Student: The target is ribonuclease H: MSESRSMVEIFSDGACSGNPGPGGFGTLLRCGERVRELSGFDPETTNNRMELLGAIAGLEALTRPCRVRLTTDSQYVCKGMTEWIHGWQKKGWKNSKKEDVANRDLWERLLVLVSKHEVSWHWVRGHAGHAENERCDELARQAIADGCSSVV

The starting design is this minibinder: MSRRERRELLRLARRAVLRHLRRKGYDPDDIYISDDLERDERGRPYVHAIGLVGDQLFHFRIPVRRLRQ

The predicted pose of the binder on its target:
């Protein structure tokens, strides 16, 4: 019986005003009654980079090994972590065109974080009434709005 | 179906996805084919595939019947 491991729910969502373009992520962590919200902005990025960074930010916020349920509406993140990742590692991170897999830098960061915790990946349909997912979308869009208004 | 027949089916599906995306002006980085055949509501088998173009995903449901024609 492993009673010392904390259970944390992480929700994340990414957004981008172009591809590439200004982007943001929103992340919500919940442990029991405690909730923490995170967000970030990048002036030139892609939607899928922000989807990855949202998950990374959530895992980076953990101060000790946790059992994590990570929920995202990104099929890219979920399928990457559950289906494609081992093939990428086996092939030295090369795609069929002999180029580095897109976002290799972030995938490698995510793998390090996942090795520190017990993470399960859960996909939900975006914009389908999932309150936490909708909050993460709101956080991401606000980060873009704030980041774009501060450009001089 | 035999392992050999399954491999050929998946090879045909990969080629079909590649041809389709190139006809539309895309140059996919990878094409991922589900190892397990899925079945529609009427039990008819199809291949589920994803074409990856940069970091964009293109989803395909390819009826097995179409691949054998």
């Amino acid at each position: 019986m492993s009673e010392s491991r904390s259970m944390v729910e992480i929700f994340s969502d990414g957004a981008c005003s172009g591809n590439p373009g200004p982007g943001g992520f929103g992340t919500l962590l919940r442990c029991g009654e405690r909730v923490r919200e995170l967000s970030g902005f990048d002036p030139e990025t892609t939607n899928n980079r922000m989807e990855l960074l949202g998950a990374i930010a959530g895992l980076e916020a953990l101060t000790r090994p946790c059992r994590v349920r990570l929920t995202t509406d990104s099929q890219y993140v979920c399928k990457g972590m559950t289906e494609w990742i081992h093939g990428w590692q086996k092939k030295g991170w090369k795609n069929s065109k002999k180029e580095d897999v897109a976002n290799r830098d972030l995938w490698e960061r995510l793998l390090v974080l996942v090795s520190k915790h017990e993470v399960s990946w859960h996909w939900v349909r975006g914009h389908a009434g999932h309150a936490e997912n909708e909050r993460c979308d709101e956080l991401a869009r606000q980060a873009i709005a704030d980041g774009c208004s501060s450009v001089v | 179906m035999s392992r050999r027949e399954r491999r050929e089916l998946l090879r045909l599906a990969r080629r079909a996805v590649l041809r389709h995306l190139r006809r539309k002006g895309y140059d996919p980085d990878d094409i991922y084919i589900s190892d397990d055949l899925e079945r529609d509501e009427r039990g008819r088998p199809y291949v589920h595939a994803i074409g990856l173009v940069g970091d964009q995903l293109f989803h395909f449901r390819i009826p097995v019947r179409r691949l054998r024609q």

How does it sit on the target?

Tutor: Its three strands and their loops do the touching. From the strands, Tyr32, Ile50, Leu52 and Leu57 lie against a helical surface that includes the target's Gln75, Tyr76, Lys79, Trp84 and Trp88. An acidic binder loop carrying Asp27, Asp29 and Asp30 meets the target's Asn95, Ser96 and Lys97, while Asp55, in another binder loop, reaches the target's Asn48. Every structure and outcome we discuss is computed, not measured.

Student: What does Y32F do, in the first strand?

Tutor: It is expected to give a stronger binder. Tyr32 packs against the target's Trp84 and hydrogen-bonds to Trp88. Phe32, lacking the hydroxyl, packs against both tryptophans, and the binder's Asp30 takes up a hydrogen bond to Trp88. Asp55 also gains one to the target's Asn48, though Asp27 loses its backbone bond to Lys97. This division of labour between ring and carboxylate may explain the gain. The variant becomes the template, our best design so far and the basis for the next step.

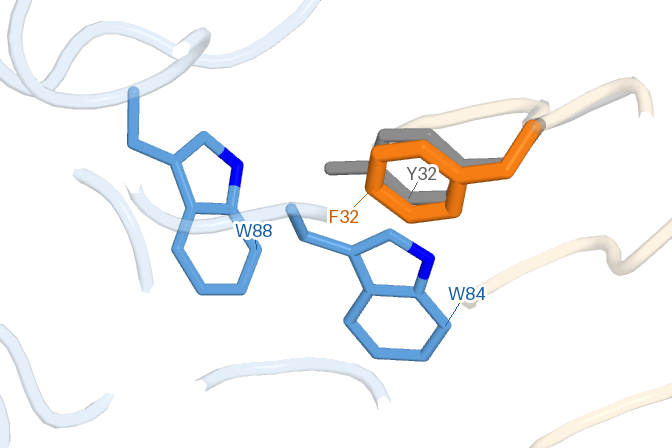
Y32F beside the target's Trp84 and Trp88, with the old side chain gray, the new one orange and target residues blue. Each close-up shows one of several predicted models, with close polar atoms joined by dashes; the text goes by what most predictions agree on, which may be fewer bonds.

Student: And the loop mutation D55K?

Tutor: The modelled interaction gets much weaker. Asp55 nestles against the target's Asn19 and Asn48, hydrogen-bonding to both. With lysine, no reliable pose emerges. A short carboxylate can accept bonds from asparagine amides, which a long, positive side chain cannot, and that may be the difficulty. We keep the template.

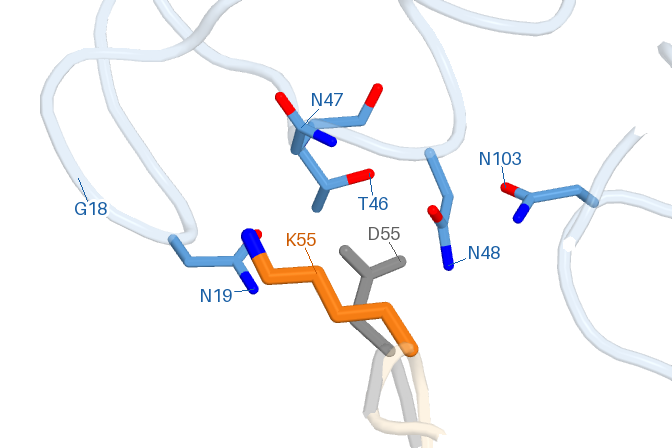
D55K laid onto the earlier pose, near the target's Asn19, Asn47 and Asn48.

Student: How does F32L fare?

Tutor: It is expected to be a weaker binder, so Phe32 stays. Leucine still touches the target's Trp84 but no longer Trp88, and the binder's Asp30 loses its bonds to Trp88 and the Ser96 backbone. New bonds from Ser34 and Asp55 apparently don't compensate. Leucine probably lacks the broad, flat face needed to cover both tryptophans.

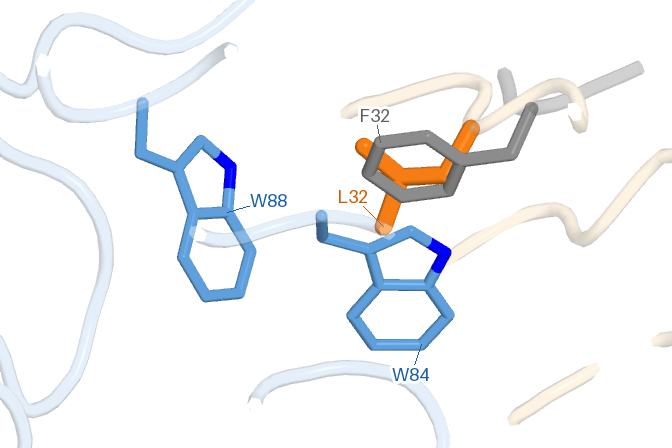
F32L with the target's Trp84 and Trp88.

Student: What about F32I?

Tutor: Here the modelled interaction gets far weaker, and the mutation is dropped. Where Phe32 rests on the target's Trp84 and Trp88, isoleucine leaves the binder without a dependable placement. It has no ring and branches close to the backbone, which may make it a poorer fit than leucine. Hydrophobicity alone seems insufficient.

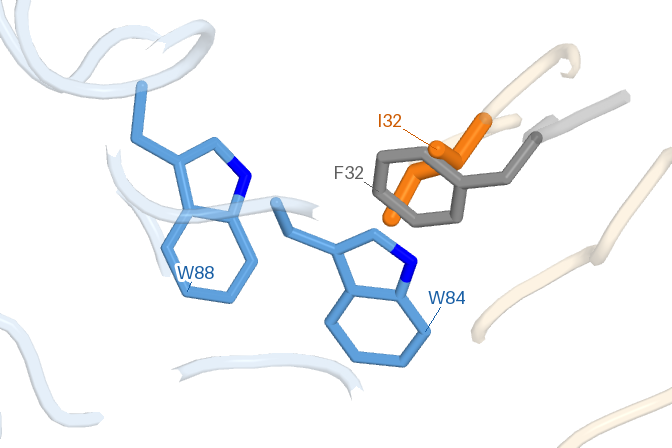
F32I next to the target's Trp84 and Trp88.

Student: What happens with D30F, in the acidic loop?

Tutor: A much weaker binder is expected. Asp30 hydrogen-bonds to the target's Trp88 and to Ser96, including its backbone, and leans on Asn95. Phenylalanine's side chain cannot make those bonds, and the prediction settles on no clear pose. The likely lesson is that a neighbouring tryptophan can need a polar partner. Asp30 stays.

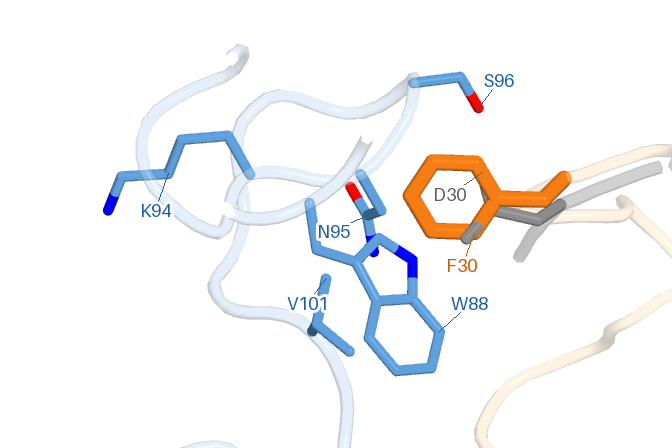
D30F among the target's Trp88, Asn95 and Ser96.

Student: And D55R?

Tutor: The modelled interaction again gets far weaker, leaving the template unchanged. Asp55's bonds to the target's Asn19 and Asn48 give way to an uncertain pose. Arginine is a good hydrogen-bond donor, but this spot seems to call for a compact acceptor.

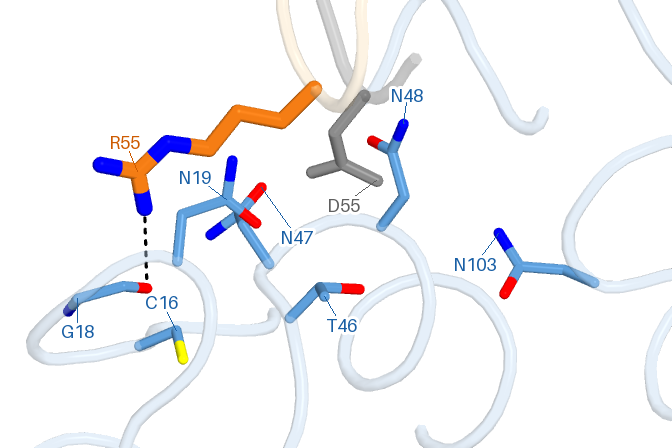
D55R near the target's Asn19, Thr46 and Asn48.

Student: How does D27W compare with the template?

Tutor: It is expected to be a much weaker binder and is not kept. Asp27 forms a salt bridge with the target's Lys97, whereas tryptophan only grazes Ser96 and Lys97. The binder's Ile50 also comes off Trp84. Giving up a charge pair for a bulky ring that finds little to rest on plausibly accounts for the drop.

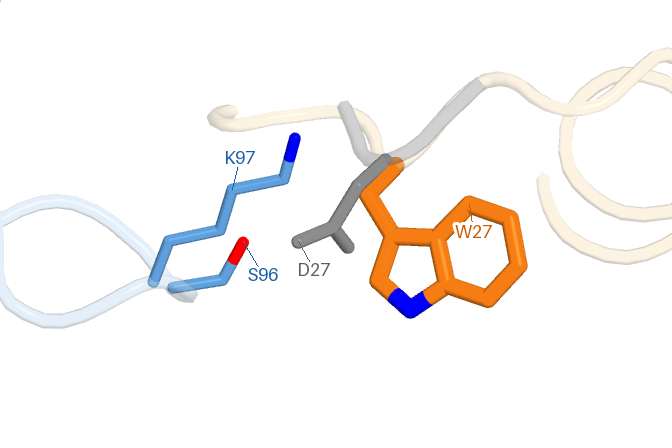
D27W by the target's Ser96 and Lys97, with the old binder laid onto the new pose.

Student: What does D30K do?

Tutor: It makes the modelled interaction much weaker, so it is set aside. Asp30's network with the target's Trp88 and Ser96 is replaced by no trustworthy arrangement. Lysine cannot accept those hydrogen bonds, and its positive charge may sit badly near the target's own lysines.

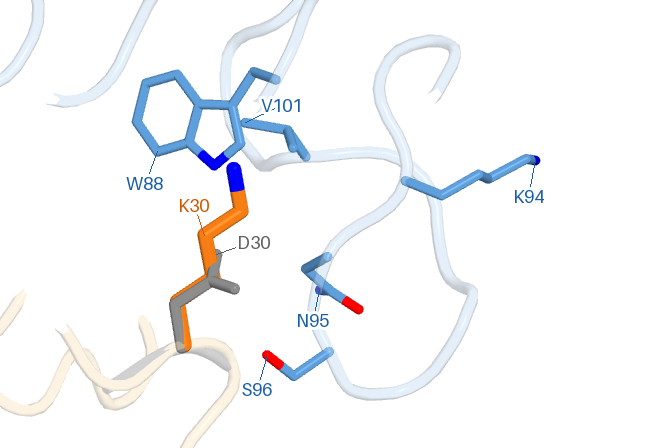
D30K laid onto the earlier pose, near the target's Trp88, Lys94 and Ser96.

Student: And P28E/D30Q, both in that loop?

Tutor: The pair is expected to give a weaker binder. Pro28 only brushes the target's Lys97, while Glu28 makes a backbone hydrogen bond to Ser96. Gln30 packs against Trp84 and Trp88 but lacks aspartate's hydrogen bonds. The pose shifts, taking the binder's Phe32 off Trp88 and breaking Asp29's links to Ser96 and Lys97. Neither mutation can be blamed separately, and neither is kept.

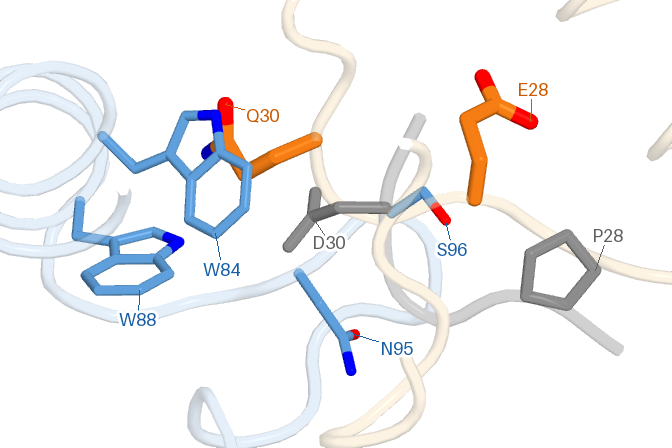
P28E/D30Q with the target's Trp84, Trp88, Asn95 and Ser96.

Student: How does D30Y turn out?

Tutor: The modelled interaction is far weaker, and Asp30 remains. No convincing pose replaces the one in which it bonds to the target's Trp88 and Ser96. Tyrosine can hydrogen-bond, but its hydroxyl sits beyond a large ring, probably too far out to stand in for aspartate.

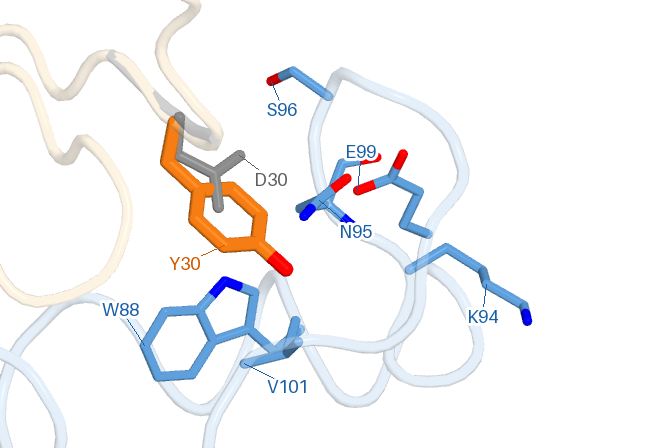
D30Y laid onto the earlier pose, beside the target's Trp88, Asn95 and Ser96.

Student: What about F32W?

Tutor: Expect a weaker binder. Trp32 keeps contact with the target's Trp84 but trades Trp88 for Lys79 and Glu83. As the pose shifts, the binder's Asp30 and Leu52 gain packing on Trp84, while Asp27 and Asp29 lose their salt bridges to Lys97. The larger ring seems unable to take phenylalanine's place across both tryptophans, so the template stands.

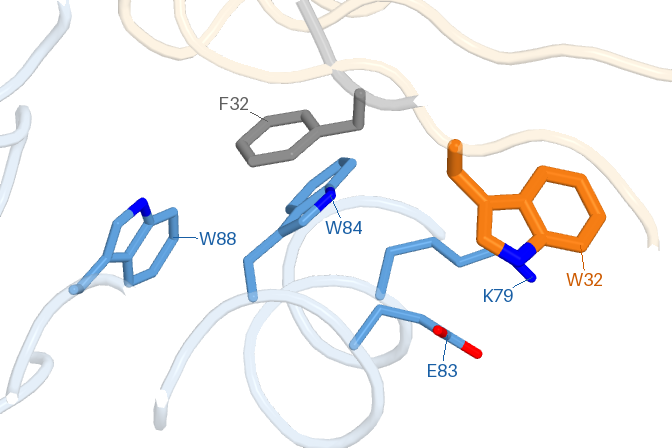
F32W with the target's Lys79, Glu83, Trp84 and Trp88.

Student: And D29L/D30M?

Tutor: Together they make the modelled interaction much weaker and are discarded. In the template, Asp29 has a backbone bond to the target's Ser96 and a salt bridge to Lys97, while Asp30 bonds to Trp88 and Ser96. With both side chains hydrophobic, the binder has no well-defined pose. Losing Asp30 might be enough, so this says little about Leu29 itself.

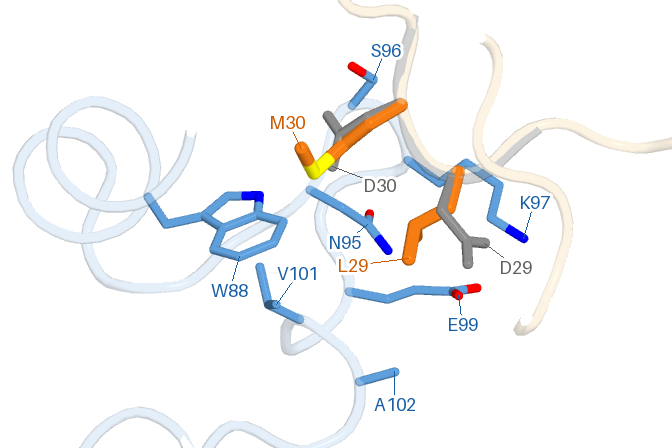
D29L/D30M laid onto the earlier pose, near the target's Trp88, Ser96 and Lys97.

Student: What does D55T give?

Tutor: It is expected to be a far weaker binder, so we retain Asp55. Threonine is small and polar, yet the pose that places this residue against the target's Asn19 and Asn48 is no longer predicted with confidence. Length and positive charge therefore cannot explain every loss here. The carboxylate itself probably matters.

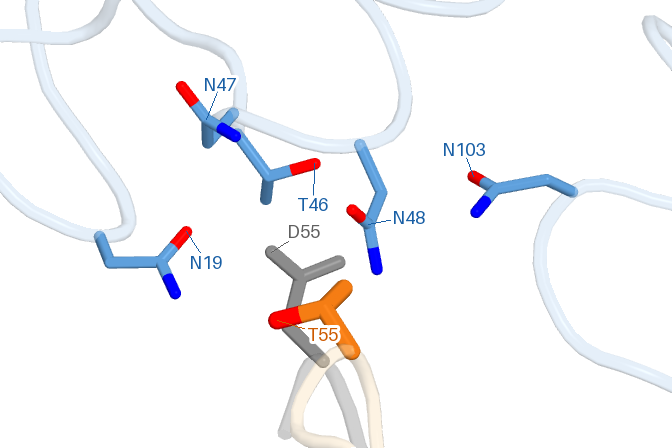
D55T laid onto the earlier pose, by the target's Asn19, Asn47 and Asn48.

Student: How about P28L/G54Y, in separate loops?

Tutor: The modelled interaction gets stronger, and this becomes the template. Pro28's faint touch on the target's Lys97 disappears with leucine. Gly54 has no lasting contact, and Tyr54 only skims Asn95, Lys97 and Ala102. The pose shifts: the binder's Asp27 and Asp30 pack against Ser96, and Asp29's backbone bonds to Lys91 instead of Ser96. The salt bridges to Lys97 are lost, so they seem dispensable in this arrangement. The new side chains' contacts don't explain the gain, and neither mutation can take the credit alone.

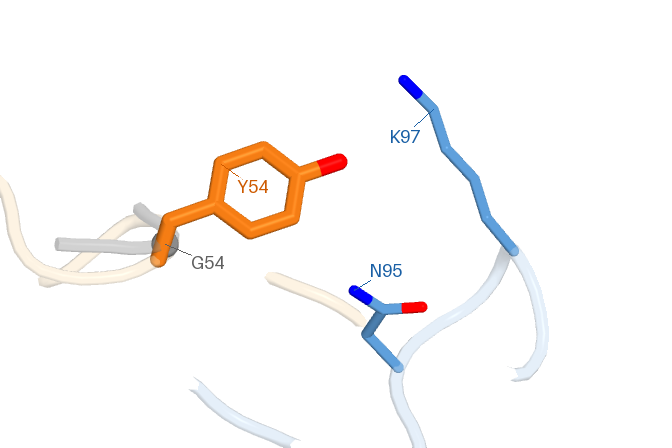
G54Y near the target's Asn95 and Lys97, with the old binder laid onto the new pose.

Student: From there, what does F32E/S34E do?

Tutor: A much weaker binder is expected, and the pair is dropped. Glu32 still touches the target's Trp84 but swaps ring packing on Trp88 for a hydrogen bond. Ser34 hydrogen-bonds to the target's Lys79 and Glu83, whereas Glu34 loses those bonds and brings its negative charge close to Glu83. The binder's Ile33 also loses its backbone bond to Trp84. Lost packing and repulsion may both contribute.

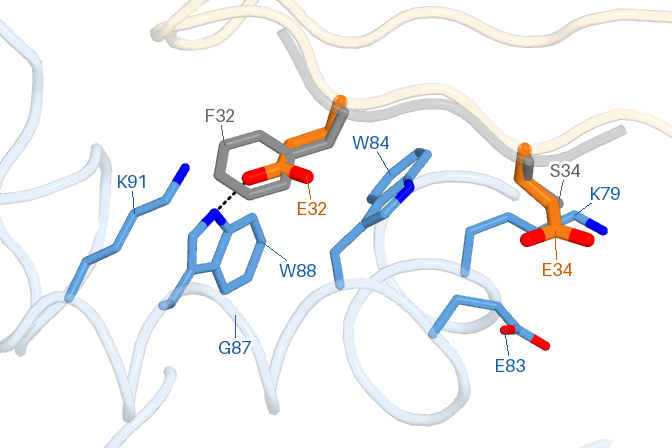
F32E/S34E among the target's Lys79, Glu83, Trp84 and Trp88.

Student: And F32Y, which restores the starting residue?

Tutor: This time tyrosine makes the modelled interaction stronger, and it joins the template. Like Phe32, it packs against the target's Trp84 and Trp88, but it adds contact with Gly87 and a hydrogen bond to Lys91. In the starting design it did not pack on Trp88. The shifted pose apparently lets the ring cover both tryptophans while the hydroxyl finds a partner, so a mutation is worth revisiting once a pose moves.

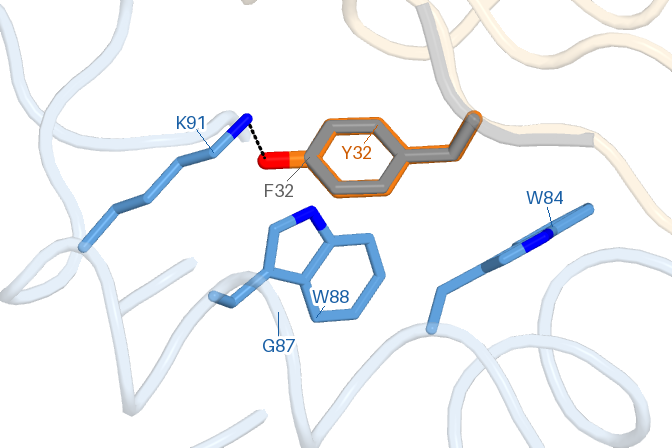
F32Y with the target's Trp84, Gly87, Trp88 and Lys91.

Student: What about L28P/D29E?

Tutor: The modelled interaction is essentially unchanged, and the template stays. Neither leucine nor proline at binder position 28 holds a contact with the target. Glu29 keeps Asp29's bond to Lys91, as it can because that bond uses the backbone, and adds packing on Ser96 without evident benefit.

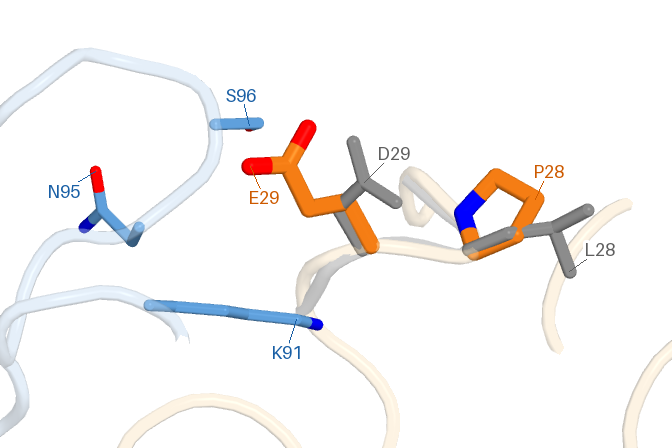
L28P/D29E near the target's Lys91, Asn95 and Ser96.

Student: And D29E/Q56E?

Tutor: It is expected to be about as strong a binder as the template, which we keep. Glu29 again preserves the backbone bond to the target's Lys91 and touches Ser96. Binder position 56, in the third strand, stays clear of the target as either glutamine or glutamate, which probably explains why the added charge matters little.

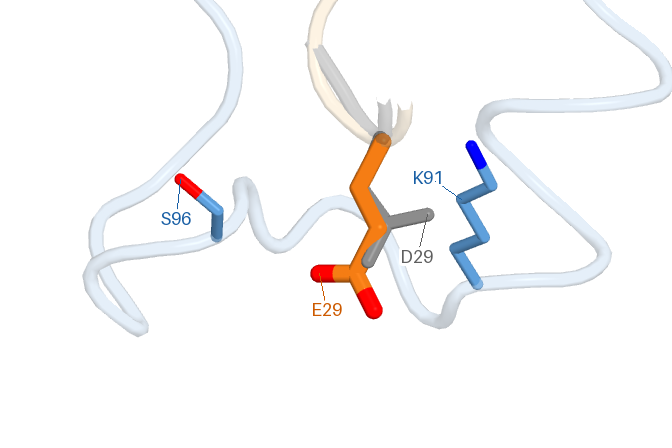
D29E with the target's Lys91 and Ser96.

Student: Which design is best overall?

Tutor: It is the template from the F32Y step: MSRRERRELLRLARRAVLRHLRRKGYDLDDIYISDDLERDERGRPYVHAIGLVYDQLFHFRIPVRRLRQ

With Tyr32 restored, it differs from the start only by P28L/G54Y. It is expected to be a much stronger binder, and its interface is predicted with confidence.

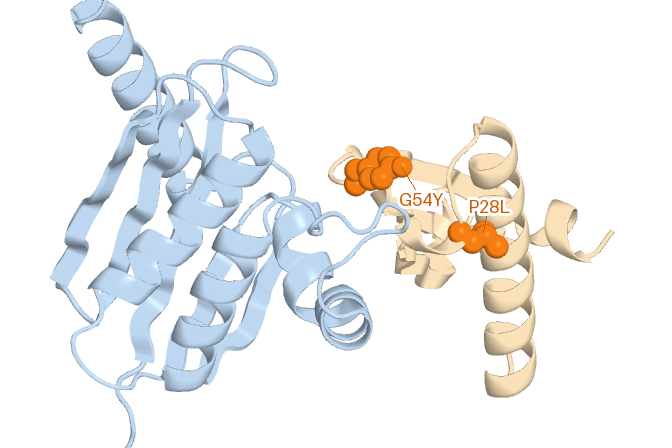
The whole final complex, with the target pale blue, the binder pale orange and side chains that differ from the start as orange spheres.

Student: So what does this target want from a binder?

Tutor: The predictions favor a six-membered aromatic ring at binder position 32, spanning the target's Trp84 and Trp88, with tyrosine preferred when it can also reach Lys91. The binder's Ile50, Leu52 and Leu57, never mutated here, supply hydrophobic packing around the target's Tyr76 and Trp84.

At the edges, the predictions favor short polar side chains: Asp30 by the target's Ser96, Asp55 by Asn48, and Ser34 by Lys79 and Glu83. Both aspartates were tested only before the pose shift, and Ser34 only in a pair. Leu28 and Tyr54 help as a pair, though positions 28, 29 and 56 tolerate the later swaps.

The predictions argue against aliphatic or oversized residues at 32, bulky or positive ones at 30, lysine, arginine or threonine at 55, tryptophan at 27, and probably an acid facing the target's Glu83.